Reading the interface of a minibinder against an AMMECR1 domain protein

The target is an AMMECR1 domain-containing protein from Desulfovibrionales, or possibly one domain of it: MGVAFSLNDEERQWLSRLARESITTALEGREASPPPLPSALADGTLAQSLGSFVTLNKDGDLRGCIGNMVGREPLWRNVWRMARAAAFEDPRFPALDAAEWPHCSLHISVLGPLSPCPDPARIVIGRHGLLLRLGMRQGVFLPQVPVEQGWDLGQYLEHLCRKAGLPAGSWRDPQALLFWFESLVFEA

The starting design is a 63-residue minibinder: MRTKEEIIELAKKYAKRQAEMFGYDLDDSEIMDVKIGKDTIDVHMKINGEEIEVTMDVNWFTR

Structure prediction before any mutation:
Amino acid sequence: MGVAFSLNDEERQWLSRLARESITTALEGREASPPPLPSALADGTLAQSLGSFVTLNKDGDLRGCIGNMVGREPLWRNVWRMARAAAFEDPRFPALDAAEWPHCSLHISVLGPLSPCPDPARIVIGRHGLLLRLGMRQGVFLPQVPVEQGWDLGQYLEHLCRKAGLPAGSWRDPQALLFWFESLVFEA
Amino acid sequence: MRTKEEIIELAKKYAKRQAEMFGYDLDDSEIMDVKIGKDTIDVHMKINGEEIEVTMDVNWFTR
């Protein structure tokens, strides 16, 4: 399954400002709650419980990327939290400082629901992200990754095994759980 | 410089974030073990009866 969903320009713009405000207020040392979701947007995608990732790049290089595959809160609240997490709580990087912020770009990925993939042959490169679980291991790729890498389906599945720390062919294991999802990515 | 205890606590925090990222609900979660190796830190968790292991680069934490 992939669930079709969309964000209109107003939703994207508001969510972008929200993510940036989340980081700015944290850099200023302010304890801040997100601004309330405008009533005009309350019946749309921003209020749905969708997963999200916030990605921070500095001078073209990854600077932080944190998110949730599964929505357990409204998307707008998750983006607020994930923006701060990406900027300040990614252990691969020091916490973002104010001098760096003007040199960063920010991307928001909004994820549709995870569903069991009924048949790997149905996976469409560029449309489907994948999550693989087997034993105590898991790995994930967002839908754009196999496109960026130039992978065909077989390569996508084998690289997913490697991402999870699993042997080649593990996606065929009868105990493996393969999930698929769709996402939308835009610059904030 | 971080102490060993600080490294362990940061690794636990990151492991919980990774589990949450993959969609686990941390309400019923427990850290079962933390193993610090030469190159990796492995955090073994039990979440809602399911066991997972998160492996991290030890160098992320020793700066």
């Amino acid at each position: 399954m992939g669930v079709a969903f969309s964000l209109n320009d107003e939703e994207r713009q508001w969510l972008s400002r929200l993510a940036r405000e989340s980081i700015t207020t944290a850099l200023e040392g302010r304890e801040a709650s997100p601004p309330p979701l405008p009533s005009a947007l309350a019946d749309g995608t921003l209020a749905q419980s969708l997963g999200s990732f916030v990605t921070l790049n500095k001078d073209g290089d990854l600077r932080g990327c944190i998110g949730n595959m599964v929505g357990r809160e409204p998307l707008w609240r998750n983006v607020w939290r994930m923006a701060r997490a990406a900027a300040f709580e990614d252990p691969r990087f020091p916490a973002l400082d104010a001098a760096e912020w003007p040199h960063c770009s920010l991307h928001i990925s909004v994820l549709g629901p995870l569903s069991p993939c009924p048949d790997p042959a149905r996976i469409v490169i560029g449309r489907h992200g994948l999550l693989l679980r087997l034993g105590m291991r898991q790995g994930v790729f967002l839908p754009q990754v196999p496109v960026e890498q130039g992978w065909d389906l077989g390569q996508y599945l084998e690289h997913l095994c490697r991402k999870a720390g699993l042997p080649a062919g593990s996606w065929r294991d009868p105990q493996a759980l393969l999930f698929w999802f769709e996402s939308l990515v835009f610059e904030a | 410089m971080r102490t060993k205890e600080e490294i362990i606590e940061l690794a636990k925090k990151y492991a919980k974030r990774q589990a949450e990222m993959f969609g686990y609900d941390l309400d019923d979660s427990e850290i079962m073990d933390v193993k610090i190796g030469k190159d990796t830190i492995d955090v073994h968790m039990k979440i809602n009866g399911e066991e997972i292991e998160v492996t991290m680069d030890v160098n992320w934490f020793t700066r």

The site on the target spans several strands, with hydrophobic side chains from Phe53, Ile66, Leu131 and Val140. It also takes in the target's Glu89 to Arg92 segment and its Met136 to Gln138 stretch. The binder meets this surface with its first helix, its second and third strands and some loop residues.

Nothing here is measured in a lab: both the structures and the outcomes are computed. Each variant is made from, and compared with, the best design so far, called the baseline.

The first variant is R2K/I52L. Binder Arg2 sits in a loop with no lasting target contact, and Ile52, on the third strand, grazes target Met136 and Gln138. Following R2K/I52L, the binder is predicted to bind more strongly, and both replacements enter the baseline. The new residues touch the target no more than the old ones. Elsewhere, binder Asp42 gains a salt bridge to target Arg137, while some contacts with target Arg133 and Met136 drop away. The strands may settle differently, but the contacts do not clearly explain the gain or say which replacement earns it.

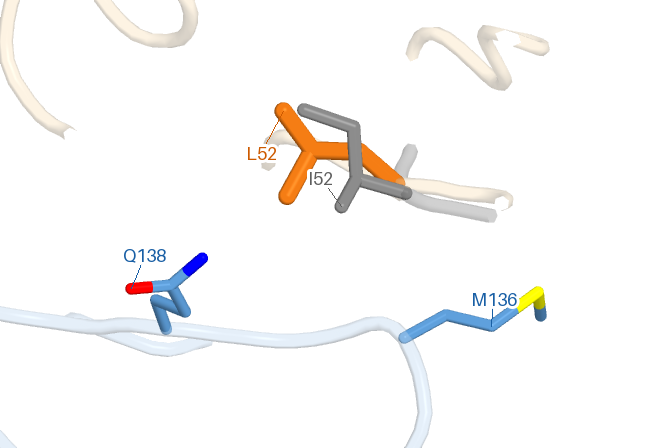
I52L beside target Met136 and Gln138, with the old side chain in gray, the new one in orange and target residues in blue. Dashes in these pictures mark polar contacts in a single prediction; only those that persist from model to model count as bonds in the text.

In K13V/T55Q, the binder gives up Lys13, a first-helix residue resting on target Pro91, and Thr55, a third-strand residue that hydrogen bonds to target Arg137 and touches Gly165. Predicted affinity stays about the same, so the baseline stands. Val13 still reaches the proline, while Gln55 only brushes the threonine's partners. This suggests that neither the lysine's charge nor the threonine's hydrogen bond is essential.

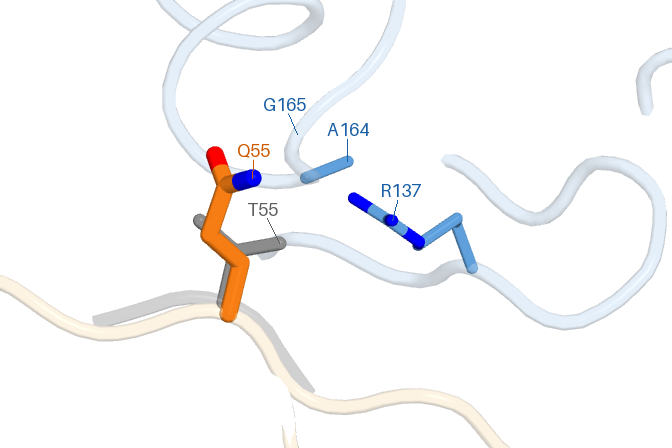
T55Q with target Arg137, Ala164 and Gly165.

F61H/R63F changes the binder's C-terminal loop, where Phe61 lies against target Pro91 and Arg92, and Arg63 skims target Arg92 and Phe93. Judged against the baseline, this variant's predicted hold is far looser, and it is set aside. The modelled pose shifts: His61 makes only glancing contacts, and Phe63 settles on target Phe53 and Cys65. A smaller, polar ring at 61 may cover the proline poorly, or the new phenylalanine may pull the tail out of place. The pair cannot separate these effects.

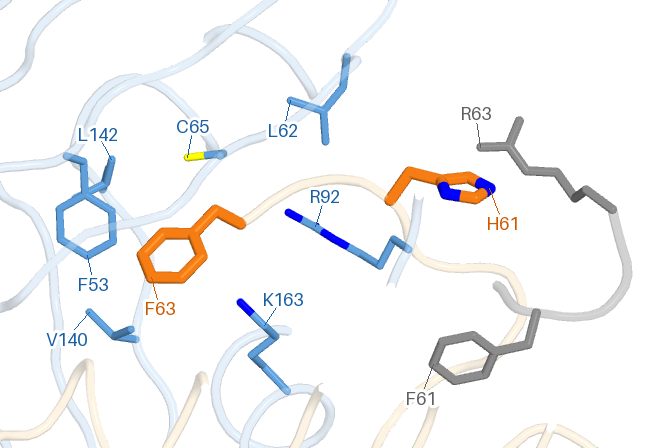
F61H/R63F, with the old binder laid onto the new pose, among target residues including Phe53, Leu62, Cys65 and Arg92.

M21H replaces a methionine in the binder's first helix that nestles against target Phe53 and Val140 and shares a backbone hydrogen bond with target Met69. The modelled complex binds far less tightly than the baseline, so Met21 stays. His21 keeps the phenylalanine contact and the backbone bond, and adds a hydrogen bond to the backbone of target Gly67, but it loses the valine. A rigid, polar ring probably fills this greasy spot less well than a flexible thioether.

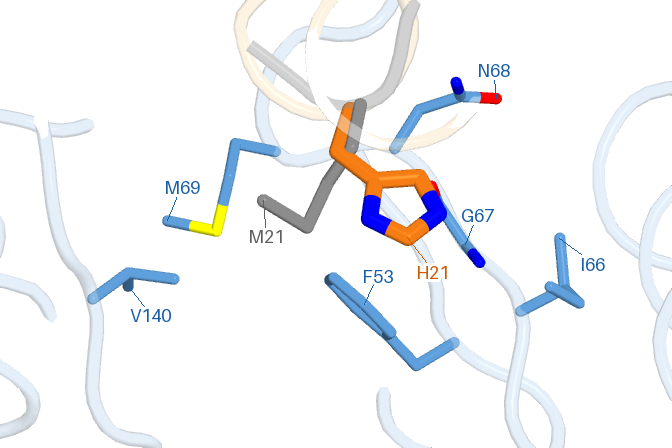
M21H among target residues including Phe53, Gly67, Met69 and Val140.

F22K/T55N alters binder Phe22, a first-helix residue covering target Leu131, Gln138, Gly139 and Val140, along with Thr55, the partner of target Arg137 and Gly165. The takeaway is that predicted binding deteriorates, and neither replacement is kept. Lys22 retains only the glutamine contact, and Asn55 loses the hydrogen bond. Since K13V/T55Q loses that bond at little cost, the likelier cause is putting a charge where an aromatic ring covered hydrophobic surface.

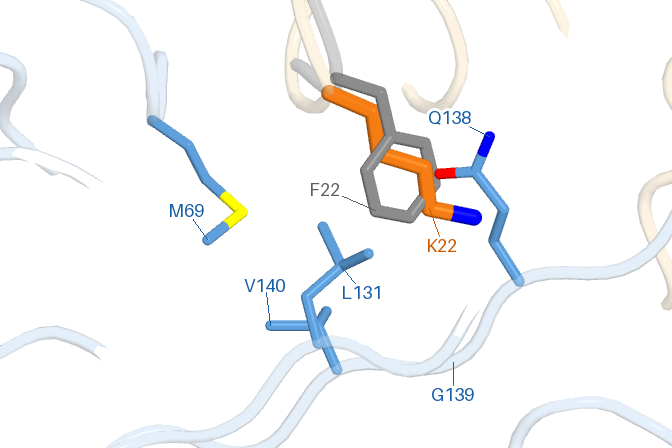
F22K with target Met69, Leu131, Gln138, Gly139 and Val140.

R17K/F61I pairs a helix replacement with one in the tail. Binder Arg17 leans on target Ile66 and forms a salt bridge with Glu89, while binder Phe61 covers target Pro91 and Arg92. Following these replacements, the binder is expected to bind more weakly, and the baseline is unchanged. Lys17 keeps the salt bridge and trades the isoleucine contact for the proline, whereas Ile61 has no consistent target contact. The missing ring is the more plausible cause, though this variant does not isolate it.

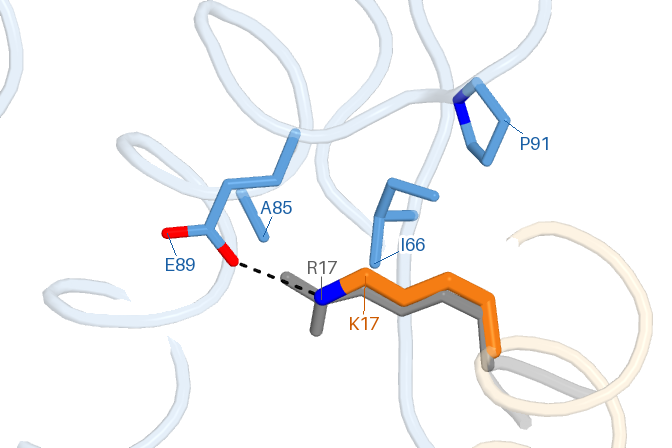
R17K with target Ile66, Ala85, Glu89 and Pro91.

M21R returns to the binder methionine that contacts target Phe53 and Val140. Predicted affinity goes down sharply, and the variant is dropped. Arg21 preserves the phenylalanine contact and the backbone bond to target Met69 but, like histidine, misses the valine. Binder Tyr14 also comes away from target Arg92. Length and flexibility seem insufficient here, presumably because a charged tip is costly to bury in a nonpolar patch.

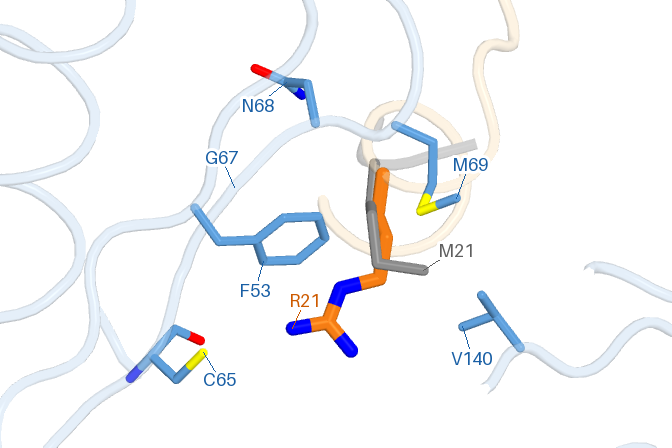
M21R among target residues including Phe53, Cys65, Met69 and Val140.

W60D swaps out a tryptophan in the binder's C-terminal loop that lies against target Arg92. Judged against the baseline, the predicted hold is firmer, and W60D is carried forward. Asp60 touches the same arginine. A small acidic residue plausibly suits that positive neighbor better than a bulky indole, although no salt bridge appears in the model, so the contacts alone do not account for the gain.

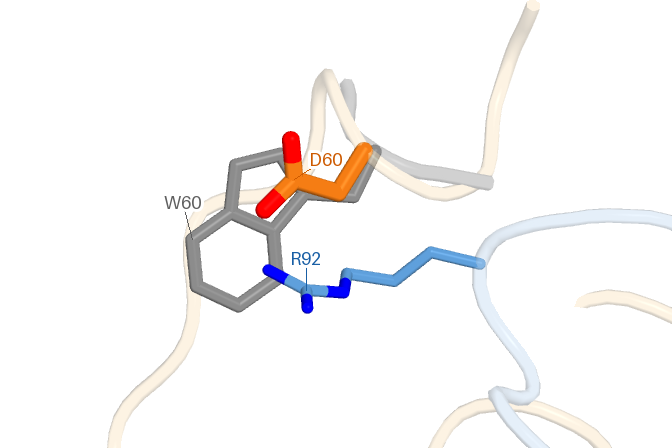
W60D beside target Arg92.

H44V changes a residue on the binder's second strand that only skims target Met136. The complex is computed to bind about as tightly as the baseline, which keeps His44. Val44 makes no persistent contact with the target, and there was probably little to lose at this peripheral position.

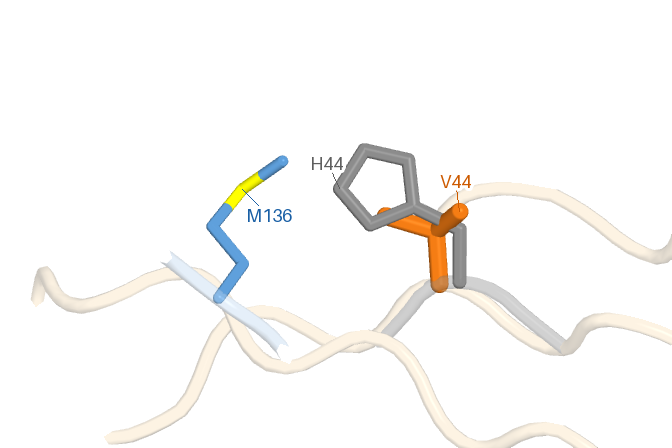
H44V beside target Met136.

Y14D replaces a tyrosine in the binder's first helix that rests against target Pro91 and Arg92. The upshot is that predicted binding deteriorates, so Tyr14 stays. Asp14 still touches the proline but sits close to target Asp90, a like charge. Binder Arg17 meanwhile loses its salt bridge and ends up near target Arg92, another like-charge pairing. Lost aromatic surface and repulsion probably both contribute. Compare W60D: an aspartate's value depends on exactly which neighbors it faces.

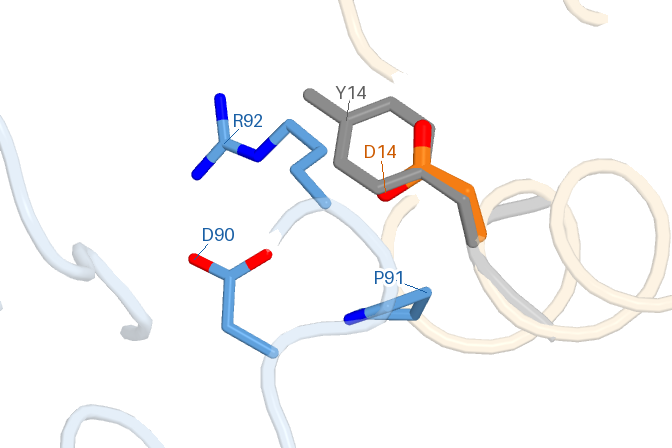
Y14D with target Asp90, Pro91 and Arg92.

R17Y/E20V changes two binder helix residues: Arg17, which contacts target Ile66 and Glu89, and Glu20, which has a backbone hydrogen bond with target Asn68. Following R17Y/E20V, the binder is predicted to bind about as strongly as before, and the baseline stands. Tyr17 spreads over target Ile66, Glu89 and Pro91, while Val20 just grazes the asparagine. Broader packing may offset the lost polar contacts, or those contacts may simply be worth little.

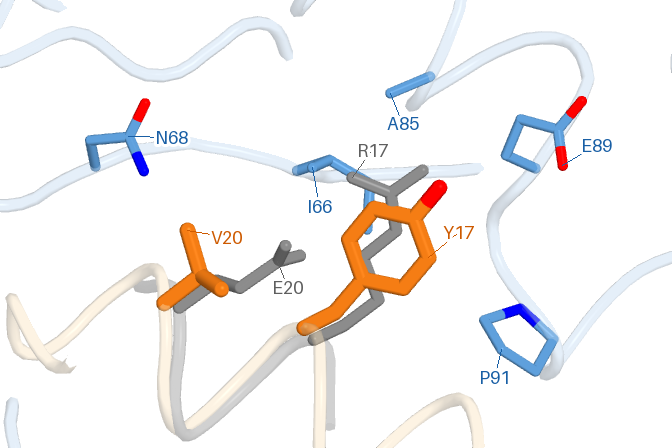
R17Y/E20V with target Ile66, Asn68, Ala85, Glu89 and Pro91.

L52G/E53M falls on the binder's third strand. Leu52 lightly touches target Met136 and Gln138, while Glu53 pairs its backbone with target Met136 and forms a salt bridge with Arg137. Predicted affinity is essentially unchanged, and the pair is not adopted. Gly52 hardly reaches the target. Met53 gives up the salt bridge but keeps the backbone bond and lies against both of the glutamate's partners. The backbone pairing may matter more here than the side chains.

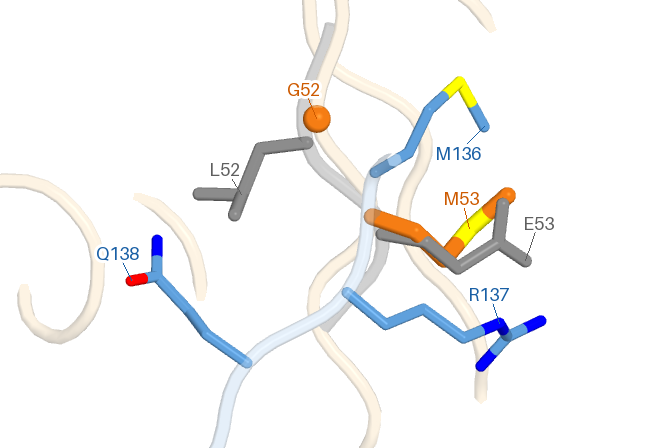
L52G/E53M with target Met136, Arg137 and Gln138.

Y14P/E20Y replaces binder Tyr14, which sits on target Pro91 and Arg92, and binder Glu20, with its backbone bond to target Asn68. Against the baseline, the modelled hold is much looser, and the variant is discarded. Pro14 touches only the target proline. Tyr20 gains contacts with target Asn68, Arg72 and Arg81, but binder Leu10 and Lys13 leave target Pro91, and binder Asp42 loses its salt bridge. Proline cannot donate a helical backbone hydrogen bond, so a distorted helix is a reasonable guess, though Tyr20 may share the blame.

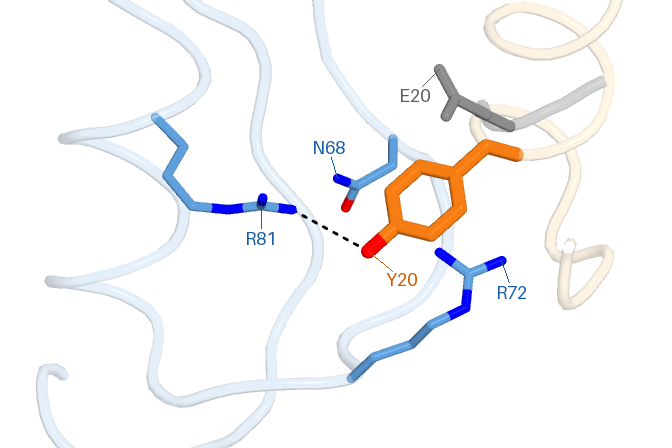
E20Y with target Asn68, Arg72 and Arg81.

R17L/E20V again replaces binder Arg17, next to target Ile66 and Glu89, and binder Glu20, next to target Asn68. The takeaway is that predicted binding holds roughly steady, leaving the baseline as it is. Leu17 touches only target Pro91, and Val20 makes faint contact with the asparagine. Because leucine offers neither the salt bridge nor tyrosine's wide coverage, position 17 looks broadly tolerant.

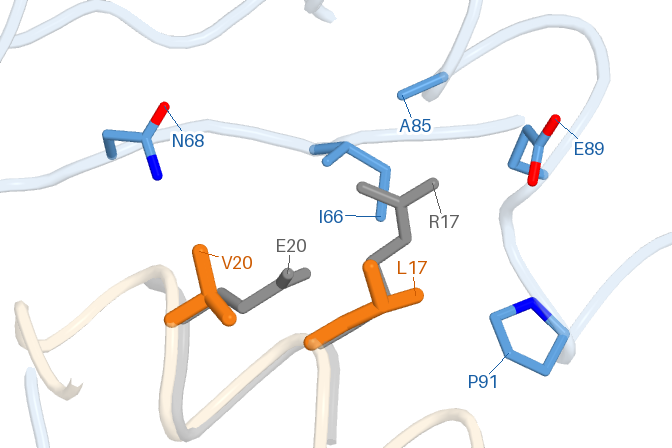
R17L/E20V with target Ile66, Asn68, Ala85, Glu89 and Pro91.

F22R/D60E changes binder Phe22, which covers target Leu131 and Gln138 through Val140, and binder Asp60, beside target Arg92. Following this pair, the binder is predicted to bind more weakly, and neither replacement is retained. Glu60 keeps the same charge and contact. Arg22 touches target Gln138 and hydrogen bonds to its backbone but abandons the rest of the patch. As with lysine at 22, lost hydrophobic coverage is the likely cost, though neither case is a lone replacement.

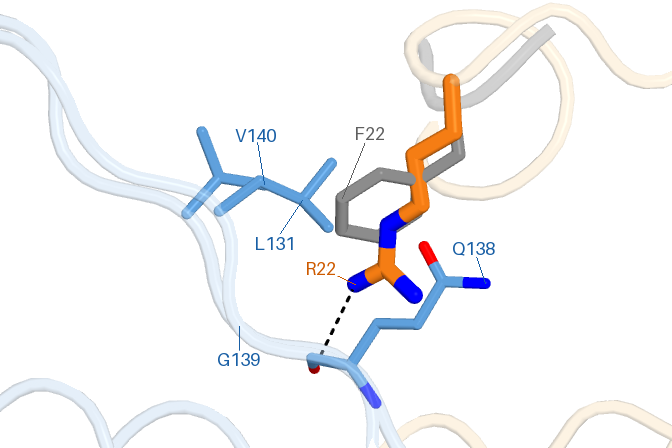
F22R with target Leu131, Gln138, Gly139 and Val140.

F61Y adds a hydroxyl to the binder ring that lies against target Pro91 and Arg92. The modelled complex binds much less tightly than the baseline, so Phe61 stays. Tyr61 keeps both partners, but binder Tyr14 loses its contact with the arginine. The hydroxyl may crowd this corner or be hard to desolate, though so modest a change in contacts does not explain so large a drop.

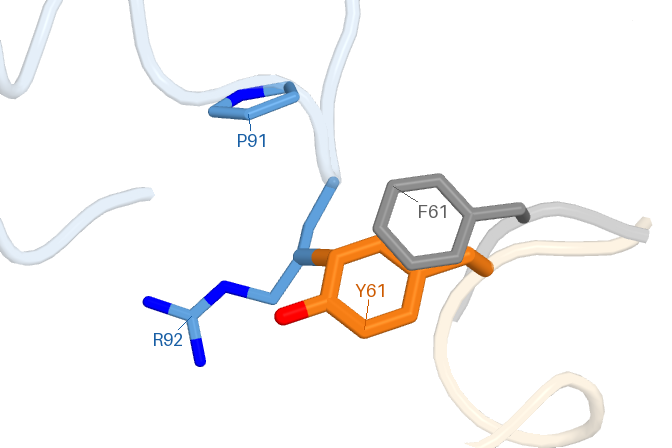
F61Y with target Pro91 and Arg92.

R17Y on its own replaces the binder arginine that touches target Ile66 and pairs with Glu89. Predicted affinity stays about the same, and the baseline is kept. Tyr17 again covers target Ile66, Glu89 and Pro91, and binder Lys13 picks up a salt bridge to that glutamate, which may help compensate. The similar result for R17Y/E20V suggests that E20V is close to neutral too.

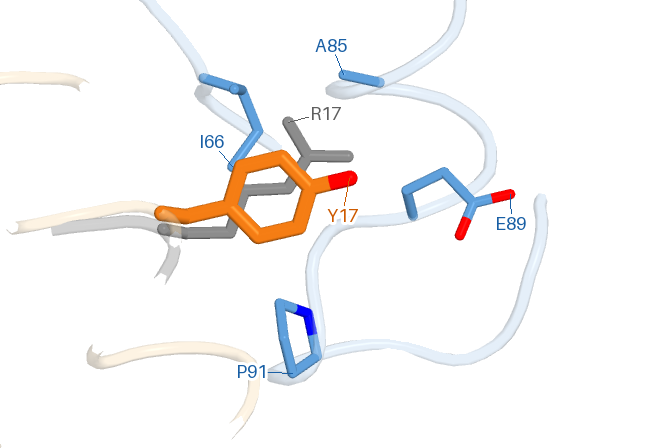
R17Y with target Ile66, Ala85, Glu89 and Pro91.

The best design in the series carries R2K/I52L/W60D. Its interface is modelled with confidence, and its predicted binding is far better than the starting design's. Its sequence is: MKTKEEIIELAKKYAKRQAEMFGYDLDDSEIMDVKIGKDTIDVHMKINGEELEVTMDVNDFTR

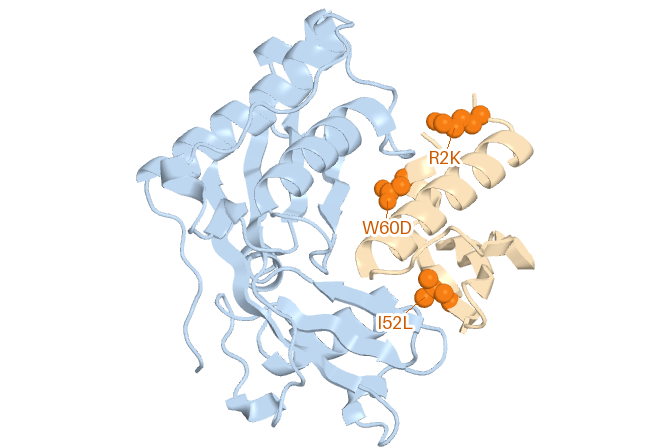
The whole final complex, with the target in pale blue, the binder in pale orange and the side chains that differ from the start as orange spheres.

For this target, the predictions favor a binder helix that lays nonpolar side chains on the strand surface: Met21 against target Phe53 and Val140, and Phe22 across target Leu131 and Gln138 through Val140. Around target Pro91 and Arg92, they favor aromatic rings from binder Tyr14 and Phe61, with aspartate preferred over tryptophan at binder position 60. The binder's third strand adds backbone pairing with target Met136, and binder Lys2 and Leu52 are supported only as a pair.

There appears to be latitude at binder positions 13, 17, 20, 44, 53 and 55, even where a salt bridge or hydrogen bond is lost. On the binder, the predictions argue against histidine or arginine at 21, aspartate at 14 and even tyrosine at 61. Paired replacements also cast doubt on positive charges at 22, proline at 14 and smaller side chains at 61. Throughout, new hydrogen bonds do not make up for lost hydrophobic contact in predicted binding, so preserve that packing first.